The target is a protein from Pseudomonadota that contains an (S)-ureidoglycine aminohydrolase cupin domain. Its sequence is: MTDFQTFAHLASIDLGEPEPKPTSISGDQFEASTTLWTSPDGALEVGVWECTPGRFTASRETNSETCHIVSGRVSLHGPDGRSEDVGPGEMLVLPKGWKGEWTIHEKTRKLYILHFEA

The site spans several β-strands and their adjoining loops. The binder is a nanobody, which starts from this sequence: QLQLVESGGGLVQPGGSLRLSCEASGFTSSLKLMGWYRQAPGKQRELVAYIRIEGFTNYADSVKGRFTISRDNAKNTVYLQMNSLRPEDTAIYYCAKLGPDSDTEYNDYWGKGTPVTVSS

Here is the predicted structure of the unmutated complex.
């Protein structure tokens, strides 16, 4: 396909059945996601994700991730001890190699872009 | 039940070649991201190569040009062709299933490993 694609209603798109978040350290968090688009070579993936409140560990060994917070509020906890809140209309970038934690303060939905670098 | 089974390891002389295989079974979802890790004695496990279901590949600098990762999606099998082997490539090689949105550490499913020894 060599034409443009559009995706409406990111805040309300159906993400399917939530499942337990495997990396949750605070308790029973649930997450759901759907892939909207993947580049033909697989180097880029765009999707929507949602997660319930709690704290989880994360790392980005194979790829970077760019996120736009559609709704909710999170805190990122970096490897150097820095923490920062990110809320609706804001974005964040996790570079390849990043390792840290997220706190989900209220049910949070994000648009994400994964970039797998050659 | 979920399994990753590695094979193809062995003893080989420097400059030789080996082909590792990893067969996945029992998984109901697509295996979007698969990879090979290795762990040498006394060292931490390191990522060697990965491949996405769409065919995107990536290699550690130490193996670029010598190793080739590939997959047969119909067989749920991932391969690692290792050419021009060096003593530094001596390690146990592990196949891993990697999660689509997160790091390997929590969505990892690991095989038991297949040992590779490169020695004259």
């Amino acid at each position: 396909m060599t034409d443009f694609q559009t995706f409406a209603h990111l805040a309300s798109i159906d993400l399917g059945e939530p499942e337990p978040k495997p990396t949750s350290i605070s308790g029973d968090q649930f997450e759901a996601s759907t892939t909207l688009w993947t580049s033909p070579d697989g180097a880029l993936e765009v999707g929507v994700w949602e997660c319930t409140p709690g704290r989880f560990t994360a790392s980005r060994e194979t790829n970077s991730e760019t996120c736009h917070i559609v709704s909710g509020r999170v805190s990122l906890h970096g490897p150097d001890g820095r923490s920062e809140d990110v809320g609706p209309g804001e974005m964040l970038v996790l570079p390849k190699g990043w390792k840290g934690e997220w706190t989900i303060h209220e049910k949070t939905r994000k648009l994400y872009i994964l970039h797998f670098e050659a | 039940q979920l399994q990753l089974v590695e094979s193809g390891g062995g003893l080989v002389q420097p400059g030789g070649s080996l082909r590792l295989s990893c067969e996945a079974s029992g998984f109901t979802s697509s295996l979007k991201l698969m990879g090979w890790y290795r762990q040498a004695p006394g060292k931490q496990r390191e990522l060697v190569a990965y491949i996405r279901i769409e065919g995107f590949t990536n290699y550690a600098d130490s193996v670029k040009g010598r190793f080739t990762i590939s997959r047969d999606n119909a067989k749920n099998t991932v391969y690692l062709q290792m050419n021009s082997l060096r003593p530094e490539d001596t390690a146990i090689y592990y196949c891993a299933k990697l999660g689509p949105d997160s790091d390997t550490e929590y969505n990892d499913y690991w095989g038991k490993g297949t040992p590779v020894t490169v020695s004259s």

All structures and binding outcomes described here are in silico predictions, judged by a model's score for the interface, and none has been measured. In the starting complex, binder K32 and R52 form salt bridges with target E45, binder L33 and Y50 rest against target T62 and F116, and framework residues Y37 and L47 meet target E61. Each design mutates the parent sequence, meaning the best binder so far, and replaces it only by ranking higher.

The first design is F56H+N58W+Y106N. Binder F56 lies against target G42, A43 and F116 to A118, binder N58 hydrogen-bonds to the target E117 backbone, and binder Y106 contacts target T23. The design ranks lower. Histidine keeps only target G42, tryptophan loses the hydrogen bond, and asparagine has no stable partner, so a thinner interface is the likely cause.

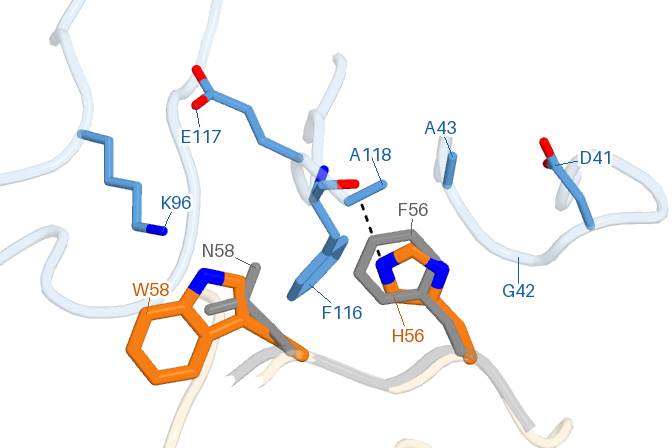
F56H and N58W near target G42, A43 and F116 to A118, with old side chains in gray, new ones in orange and target residues in blue. Each close-up shows one of several predicted models, with close polar atoms joined by dashes; the description keeps to bonds found in a majority of the models.

L33D+F56L+E105Y replaces both the leucine and the phenylalanine that rest on target F116, along with a glutamate that grazes target S59. Predicted binding is about the same. Aspartate scarcely reaches target F116 and the new leucine holds only target A43, but tyrosine gains target T23, perhaps offsetting these losses.

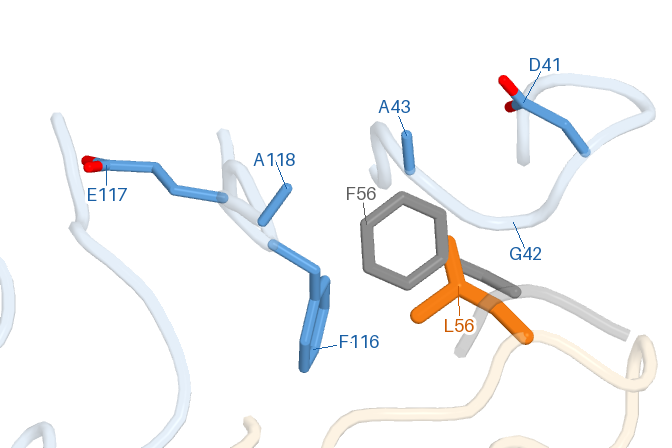
F56L beside target G42, A43 and F116.

In T104N+Y106V, the outgoing CDR3 threonine brushes target E61 and the tyrosine contacts target T23. The rank is essentially unchanged. Asparagine hydrogen-bonds to target N63 while valine leaves target T23, which may be an even exchange.

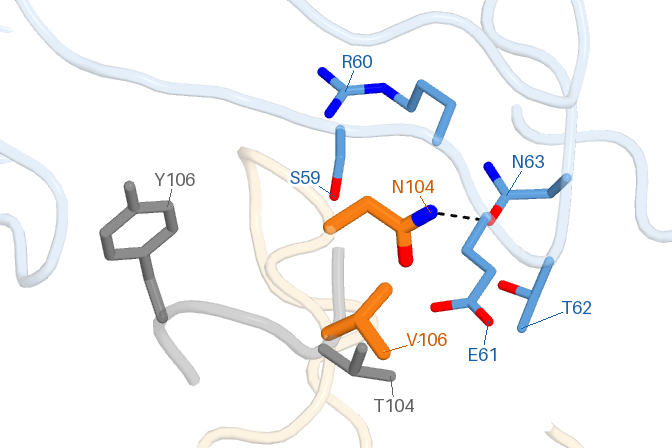
T104N and Y106V along target S59 to N63, with the old binder superposed on the new pose.

F56M+N58M+D103L alters the two CDR2 residues that contact target E117 and an aspartate at the edge of target S59 and R60. The calculation strongly disfavors it. No reliable pose emerges, so the loss of the aromatic ring and the asparagine's hydrogen bond is only a possible explanation.

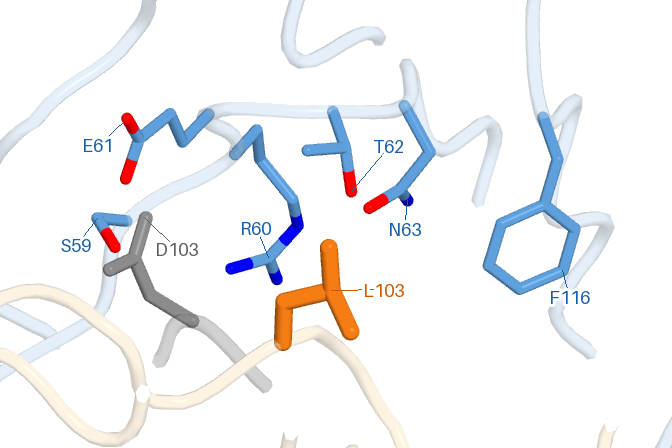
D103L with target S59 to N63 and F116.

E54D+F56Y+D101M shortens the glutamate lying on target T38 and G42, adds a hydroxyl to the ring beside target A43, and removes an acid close to target E45. Predicted binding is much weaker. The model cannot place the binder with confidence, and any relief of charge repulsion is evidently insufficient.

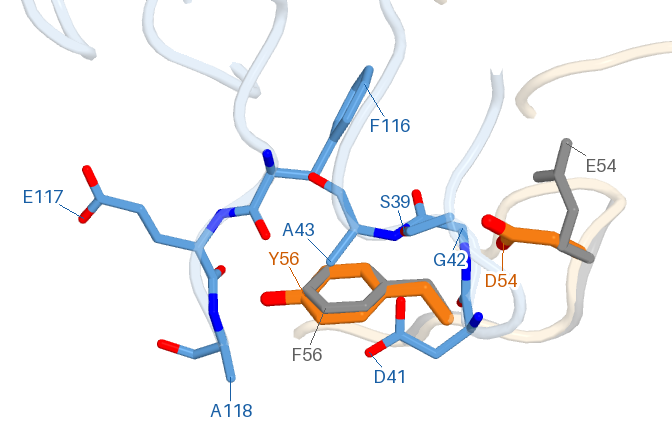
F56Y and E54D near target S39, G42 and F116, with the variant superposed on the earlier pose.

N58D+L98E+S102P+T104D changes the asparagine bonded to target E117 and three residues in light contact with target S59 to T62. It ranks far lower. The pose is uncertain, although three added acids may be poorly suited to a site that already carries target E45 and E61.

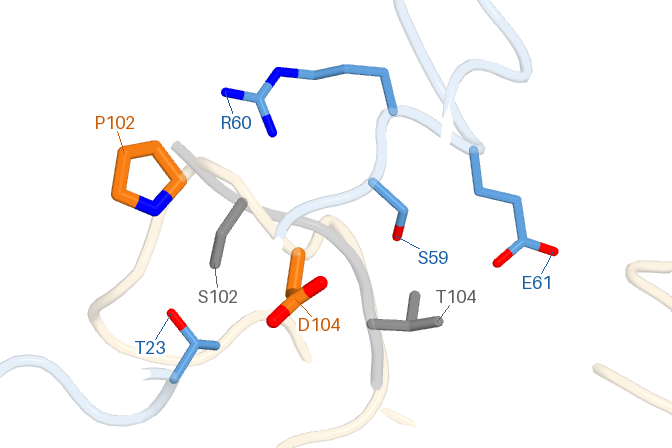
T104D and S102P near target T23 and S59 to E61, with the variant superposed on the earlier pose.

F56Y+P100M+D101E modifies the ring on target G42 and A43, a proline that skims target L114, and the acid near target E45. The design is inferior by the score. Without a dependable pose, contacts cannot explain why.

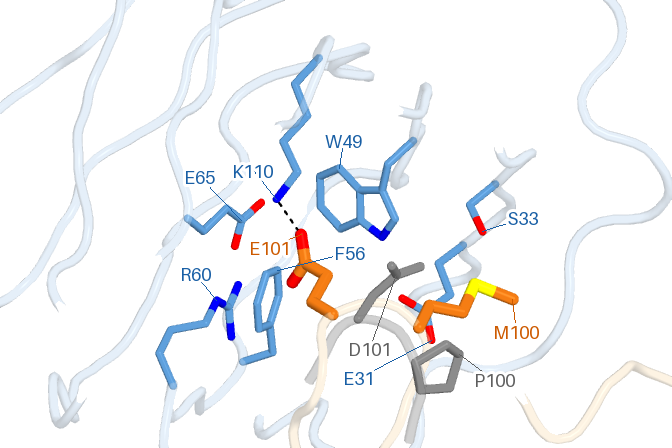
D101E and P100M with target E31, W49, R60 and K110.

F56Y+E105D+Y106V pairs the same ring mutation with changes to residues that graze target S59 and contact target T23. It scores about level with the parent sequence. Binder Y56 hydrogen-bonds to the backbone of target F116 and A118, and binder D105 and D101 form salt bridges with target K99 and R60, respectively. Tyrosine can thus be accommodated, which suggests that the earlier losses with F56Y depend on its companions.

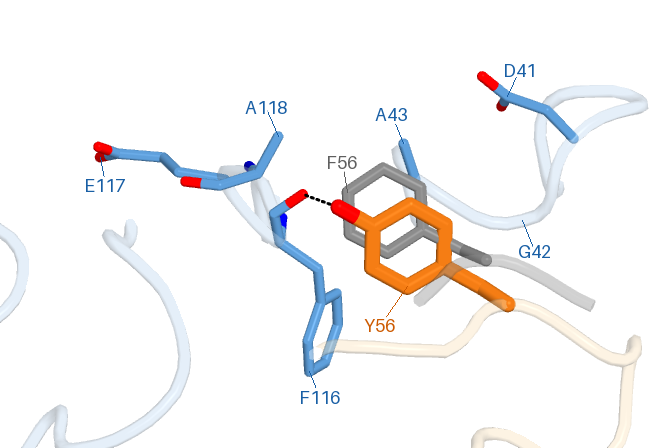
F56Y among target G42, A43, F116 and A118.

L33G+L98E+S102Y removes the side chain on target T62 and F116 and replaces two residues loosely touching target S59, R60 and T62. Predicted binding hardly moves. Glycine makes no lasting contact, binder E98 approaches the like-charged target E45, and binder Y50 loses its hydrogen bond. New CDR2 packing on target D41 and A118 may compensate.

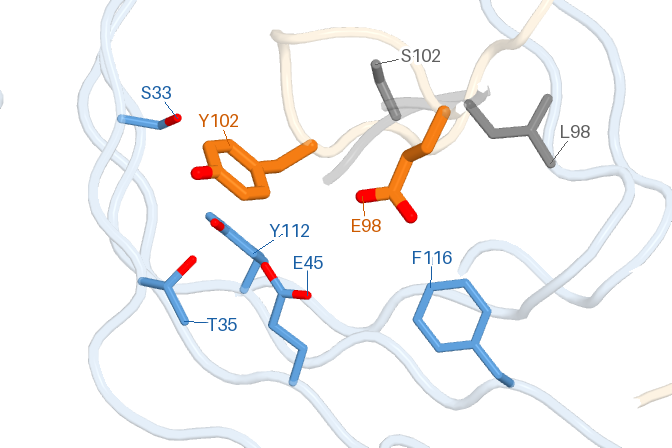
S102Y and L98E near target E45, Y112 and F116, with the old binder superposed on the new pose.

Next comes Y50T+R52W+E105Q+Y106T. Binder Y50 and R52 both contact target F116 and bond to the backbone of target T62 and G42, respectively, and the arginine also pairs with target E45. The other two residues lie by target S59 and T23. The design is predicted to impair binding severely. It has no trustworthy pose, plausibly because two CDR2 anchors disappear together.

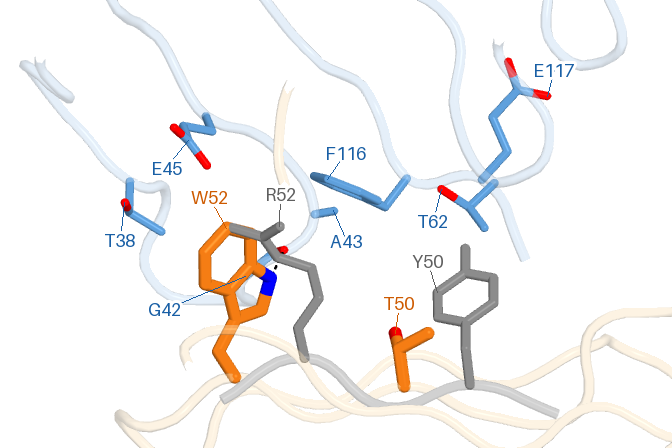
R52W and Y50T with target G42, E45, T62 and F116.

L33M+Y106V exchanges the leucine on target T62 and F116 and the tyrosine on target T23. It ranks higher and becomes the parent sequence. Methionine keeps both of the leucine's partners, while valine has none that persists. A flexible, unbranched side chain may fit this patch better. The two earlier designs with Y106V bring no gain, which points toward L33M without isolating it.

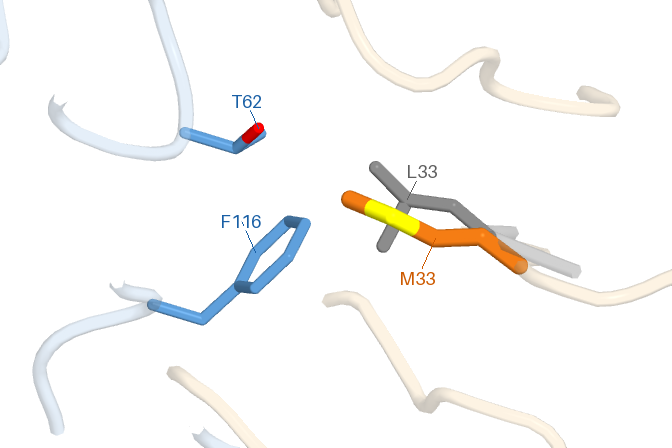
L33M against target T62 and F116.

In this parent sequence, binder S102 hydrogen-bonds to the backbone of target E61 and T62, while binder T104 and E105 have no regular partners. Mutating them in S102P+T104N+E105D leaves the rank about the same. Proline settles on target W49, Y112 and L114, but binder D105 and D101 lie near target E61 and E31, so repulsion may cancel the hydrophobic gain.

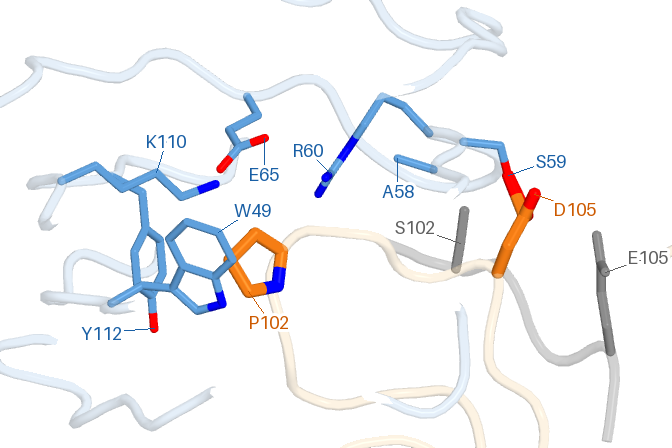
S102P and E105D near target W49, R60 and Y112, with the old binder superposed on the new pose.

S30P+N58D+S102P changes a serine with no stable contact, the asparagine bonded to target E117, and the serine bonded to target E61 and T62. The calculation shows no clear preference. Binder P102 again finds target W49 and Y112, and binder D58 trades its backbone bond for a salt bridge with target K96. The gains and losses may simply balance.

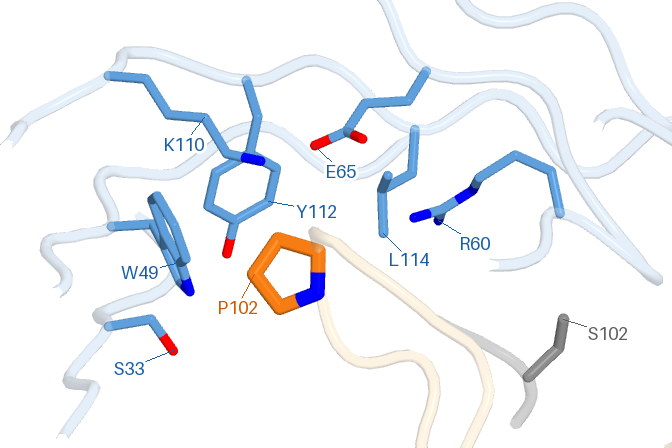
S102P near target W49, R60, K110 and Y112, with the old binder superposed on the new pose.

S30P+S102P+E105D recombines these mutations, and of the outgoing residues only S102 holds the target, at E61 and T62. Predicted binding is stronger, and all three are carried forward. Binder P30 remains without a partner, while binder P102 lies on target W49 and Y112 and bonds through its backbone to target R60 and K110. Binder D105, though still near target E61, now forms a salt bridge with target R60 and hydrogen bonds along target S59 to N63. CDR3 probably benefits from gripping the aromatic patch and the polar loop together. Each mutation also occurs in a neutral design, so the gain appears to depend on the combination.

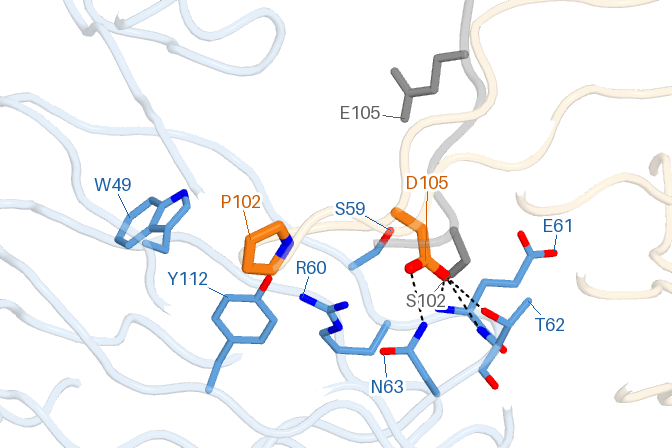
S102P and E105D with target W49, Y112 and S59 to N63, with the old binder superposed on the new pose.

S29E+P100D+D101Q+D103N redistributes charge. Binder S29 has no steady partner, binder P100 contacts target F116, and both aspartates sit near target E31, with binder D103 also pairing with target K21 and resting on target W49 and F56. The design is superior by the score and becomes the parent sequence. Binder N103 gives up the salt bridge but extends its packing to target W102, hydrogen-bonds to target K110, and bonds through its backbone to target R60 and E65. The other new residues touch the target lightly at most. Neutral amides may suit this aromatic, partly acidic pocket, although no mutation is tested alone.

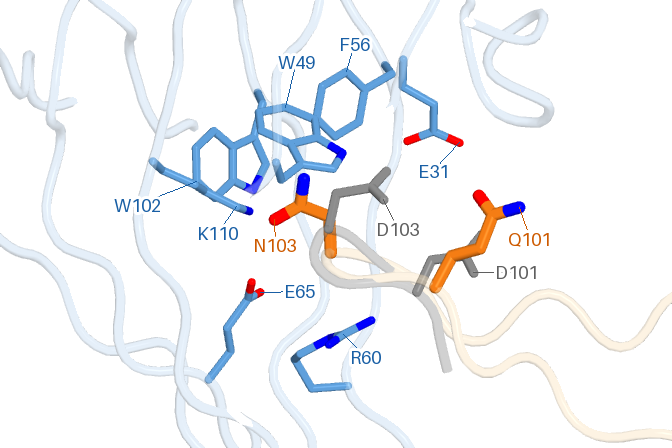
D103N and D101Q among target E31, W49, F56, W102 and K110.

Y50P+D105E replaces the tyrosine on target T62 and F116 and lengthens the aspartate that contacts target R60 and the E61 backbone. It ranks lower. Glutamate adds hydrogen bonds to target T62 and N63, but proline loses target F116 and the tyrosine's bond to the T62 backbone. These losses, and perhaps proline's constraint on the binder backbone, probably outweigh the additions.

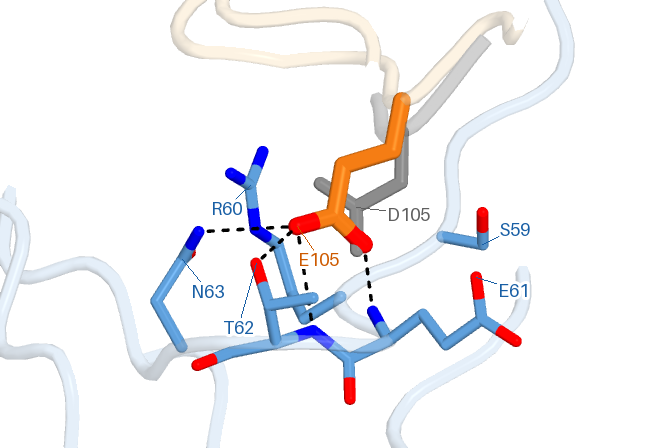
D105E along target S59 to N63.

E54H+N103D+T104H alters the glutamate on target T38 and G42, the asparagine in the aromatic pocket, and a threonine loosely touching target S59 and its surroundings. The calculation disfavors it. Binder H54 keeps the same partners and H104 has none, while binder D103 exchanges the pocket contacts for a salt bridge with target R60. Leaving the pocket is the likeliest cost.

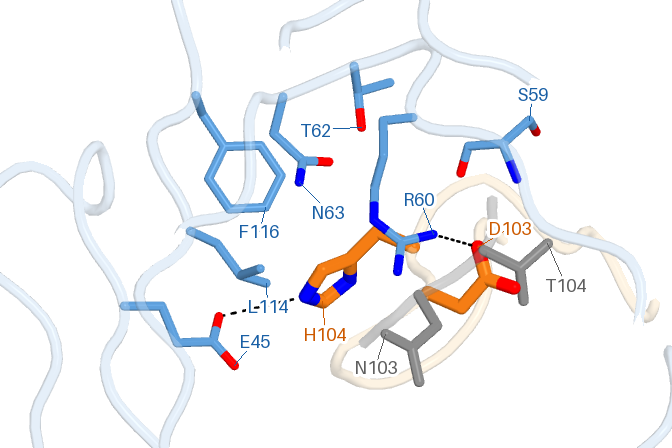
N103D and T104H near target E45, R60 and T62.

M33L+N58D+Q101D+T104S reverts the methionine on target T62 and F116 and the glutamine bordering target E31 and R60. It also changes the asparagine bonded to target E117 and the threonine near target S59. Predicted binding is much weaker. Leucine makes only glancing contact, binder D58 loses the backbone bond, and binder D101 returns an acid to the vicinity of target E31. Together these seem to outweigh new salt bridges with target K96 and K21 and the serine's hydrogen bonds to target S59.

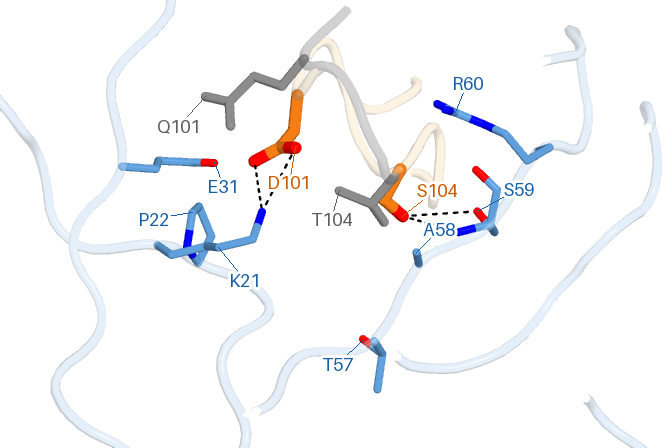
T104S and Q101D near target K21, E31, A58 and S59.

In F56L+D105L, the outgoing phenylalanine spans target G42, A43 and F116 to A118 and shares a backbone hydrogen bond with target D41, while the aspartate holds target R60 and E61. The design is predicted to impair binding. Binder L56 retains only target A43 and F116, and binder L105 merely brushes the polar loop, so either loss could contribute.

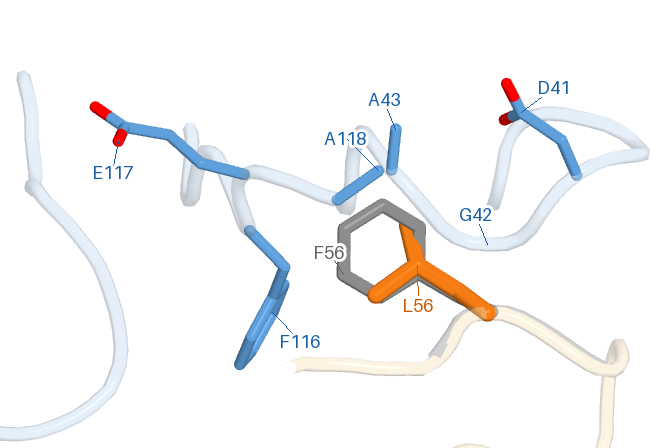
F56L beside target D41 to A43 and F116 to A118.

The best design overall is therefore S29E+S30P+L33M+P100D+D101Q+S102P+D103N+E105D+Y106V. It ranks far higher than the starting nanobody, and its interface is predicted with confidence. Its sequence is: QLQLVESGGGLVQPGGSLRLSCEASGFTEPLKMMGWYRQAPGKQRELVAYIRIEGFTNYADSVKGRFTISRDNAKNTVYLQMNSLRPEDTAIYYCAKLGDQPNTDVNDYWGKGTPVTVSS

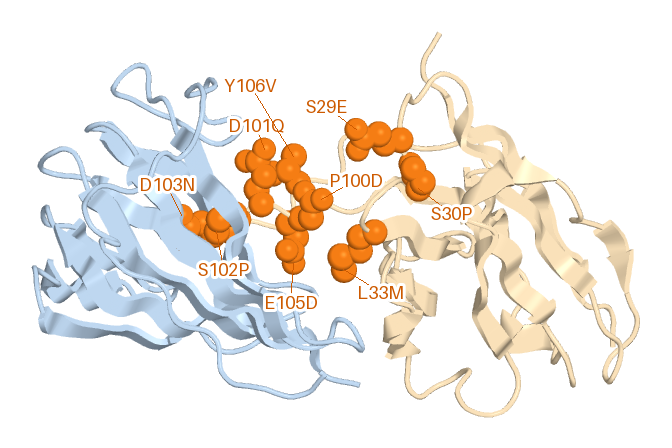
The whole final complex, with the target in pale blue, the binder in pale orange and the mutated side chains as orange spheres.

The predictions favor a binder that surrounds target F116 and answers target E45 with positive charge. Binder K32 and R52 supply that charge, while methionine at 33 and aromatic rings at 50 and 56 supply packing. Binder Y50, R52 and N58 hydrogen-bond to the target backbone, and framework Y37 and L47 hold target E61. In CDR3, the favored combination is proline at 102 against target W49 and Y112, a neutral amide at 103 among target W49, F56 and W102, an uncharged residue at 101 near target E31, and aspartate at 105 on the target loop around R60 and E61.

The calculation disfavors the designs that replace binder Y50 or R52, or that return an acid to 101 or 103, and no design that replaces binder F56 or N58 ranks higher. Because the mutations come in groups, these preferences remain inferences. They suggest that an added salt bridge or hydrogen bond is seldom worth the loss of established packing and backbone contacts on this target.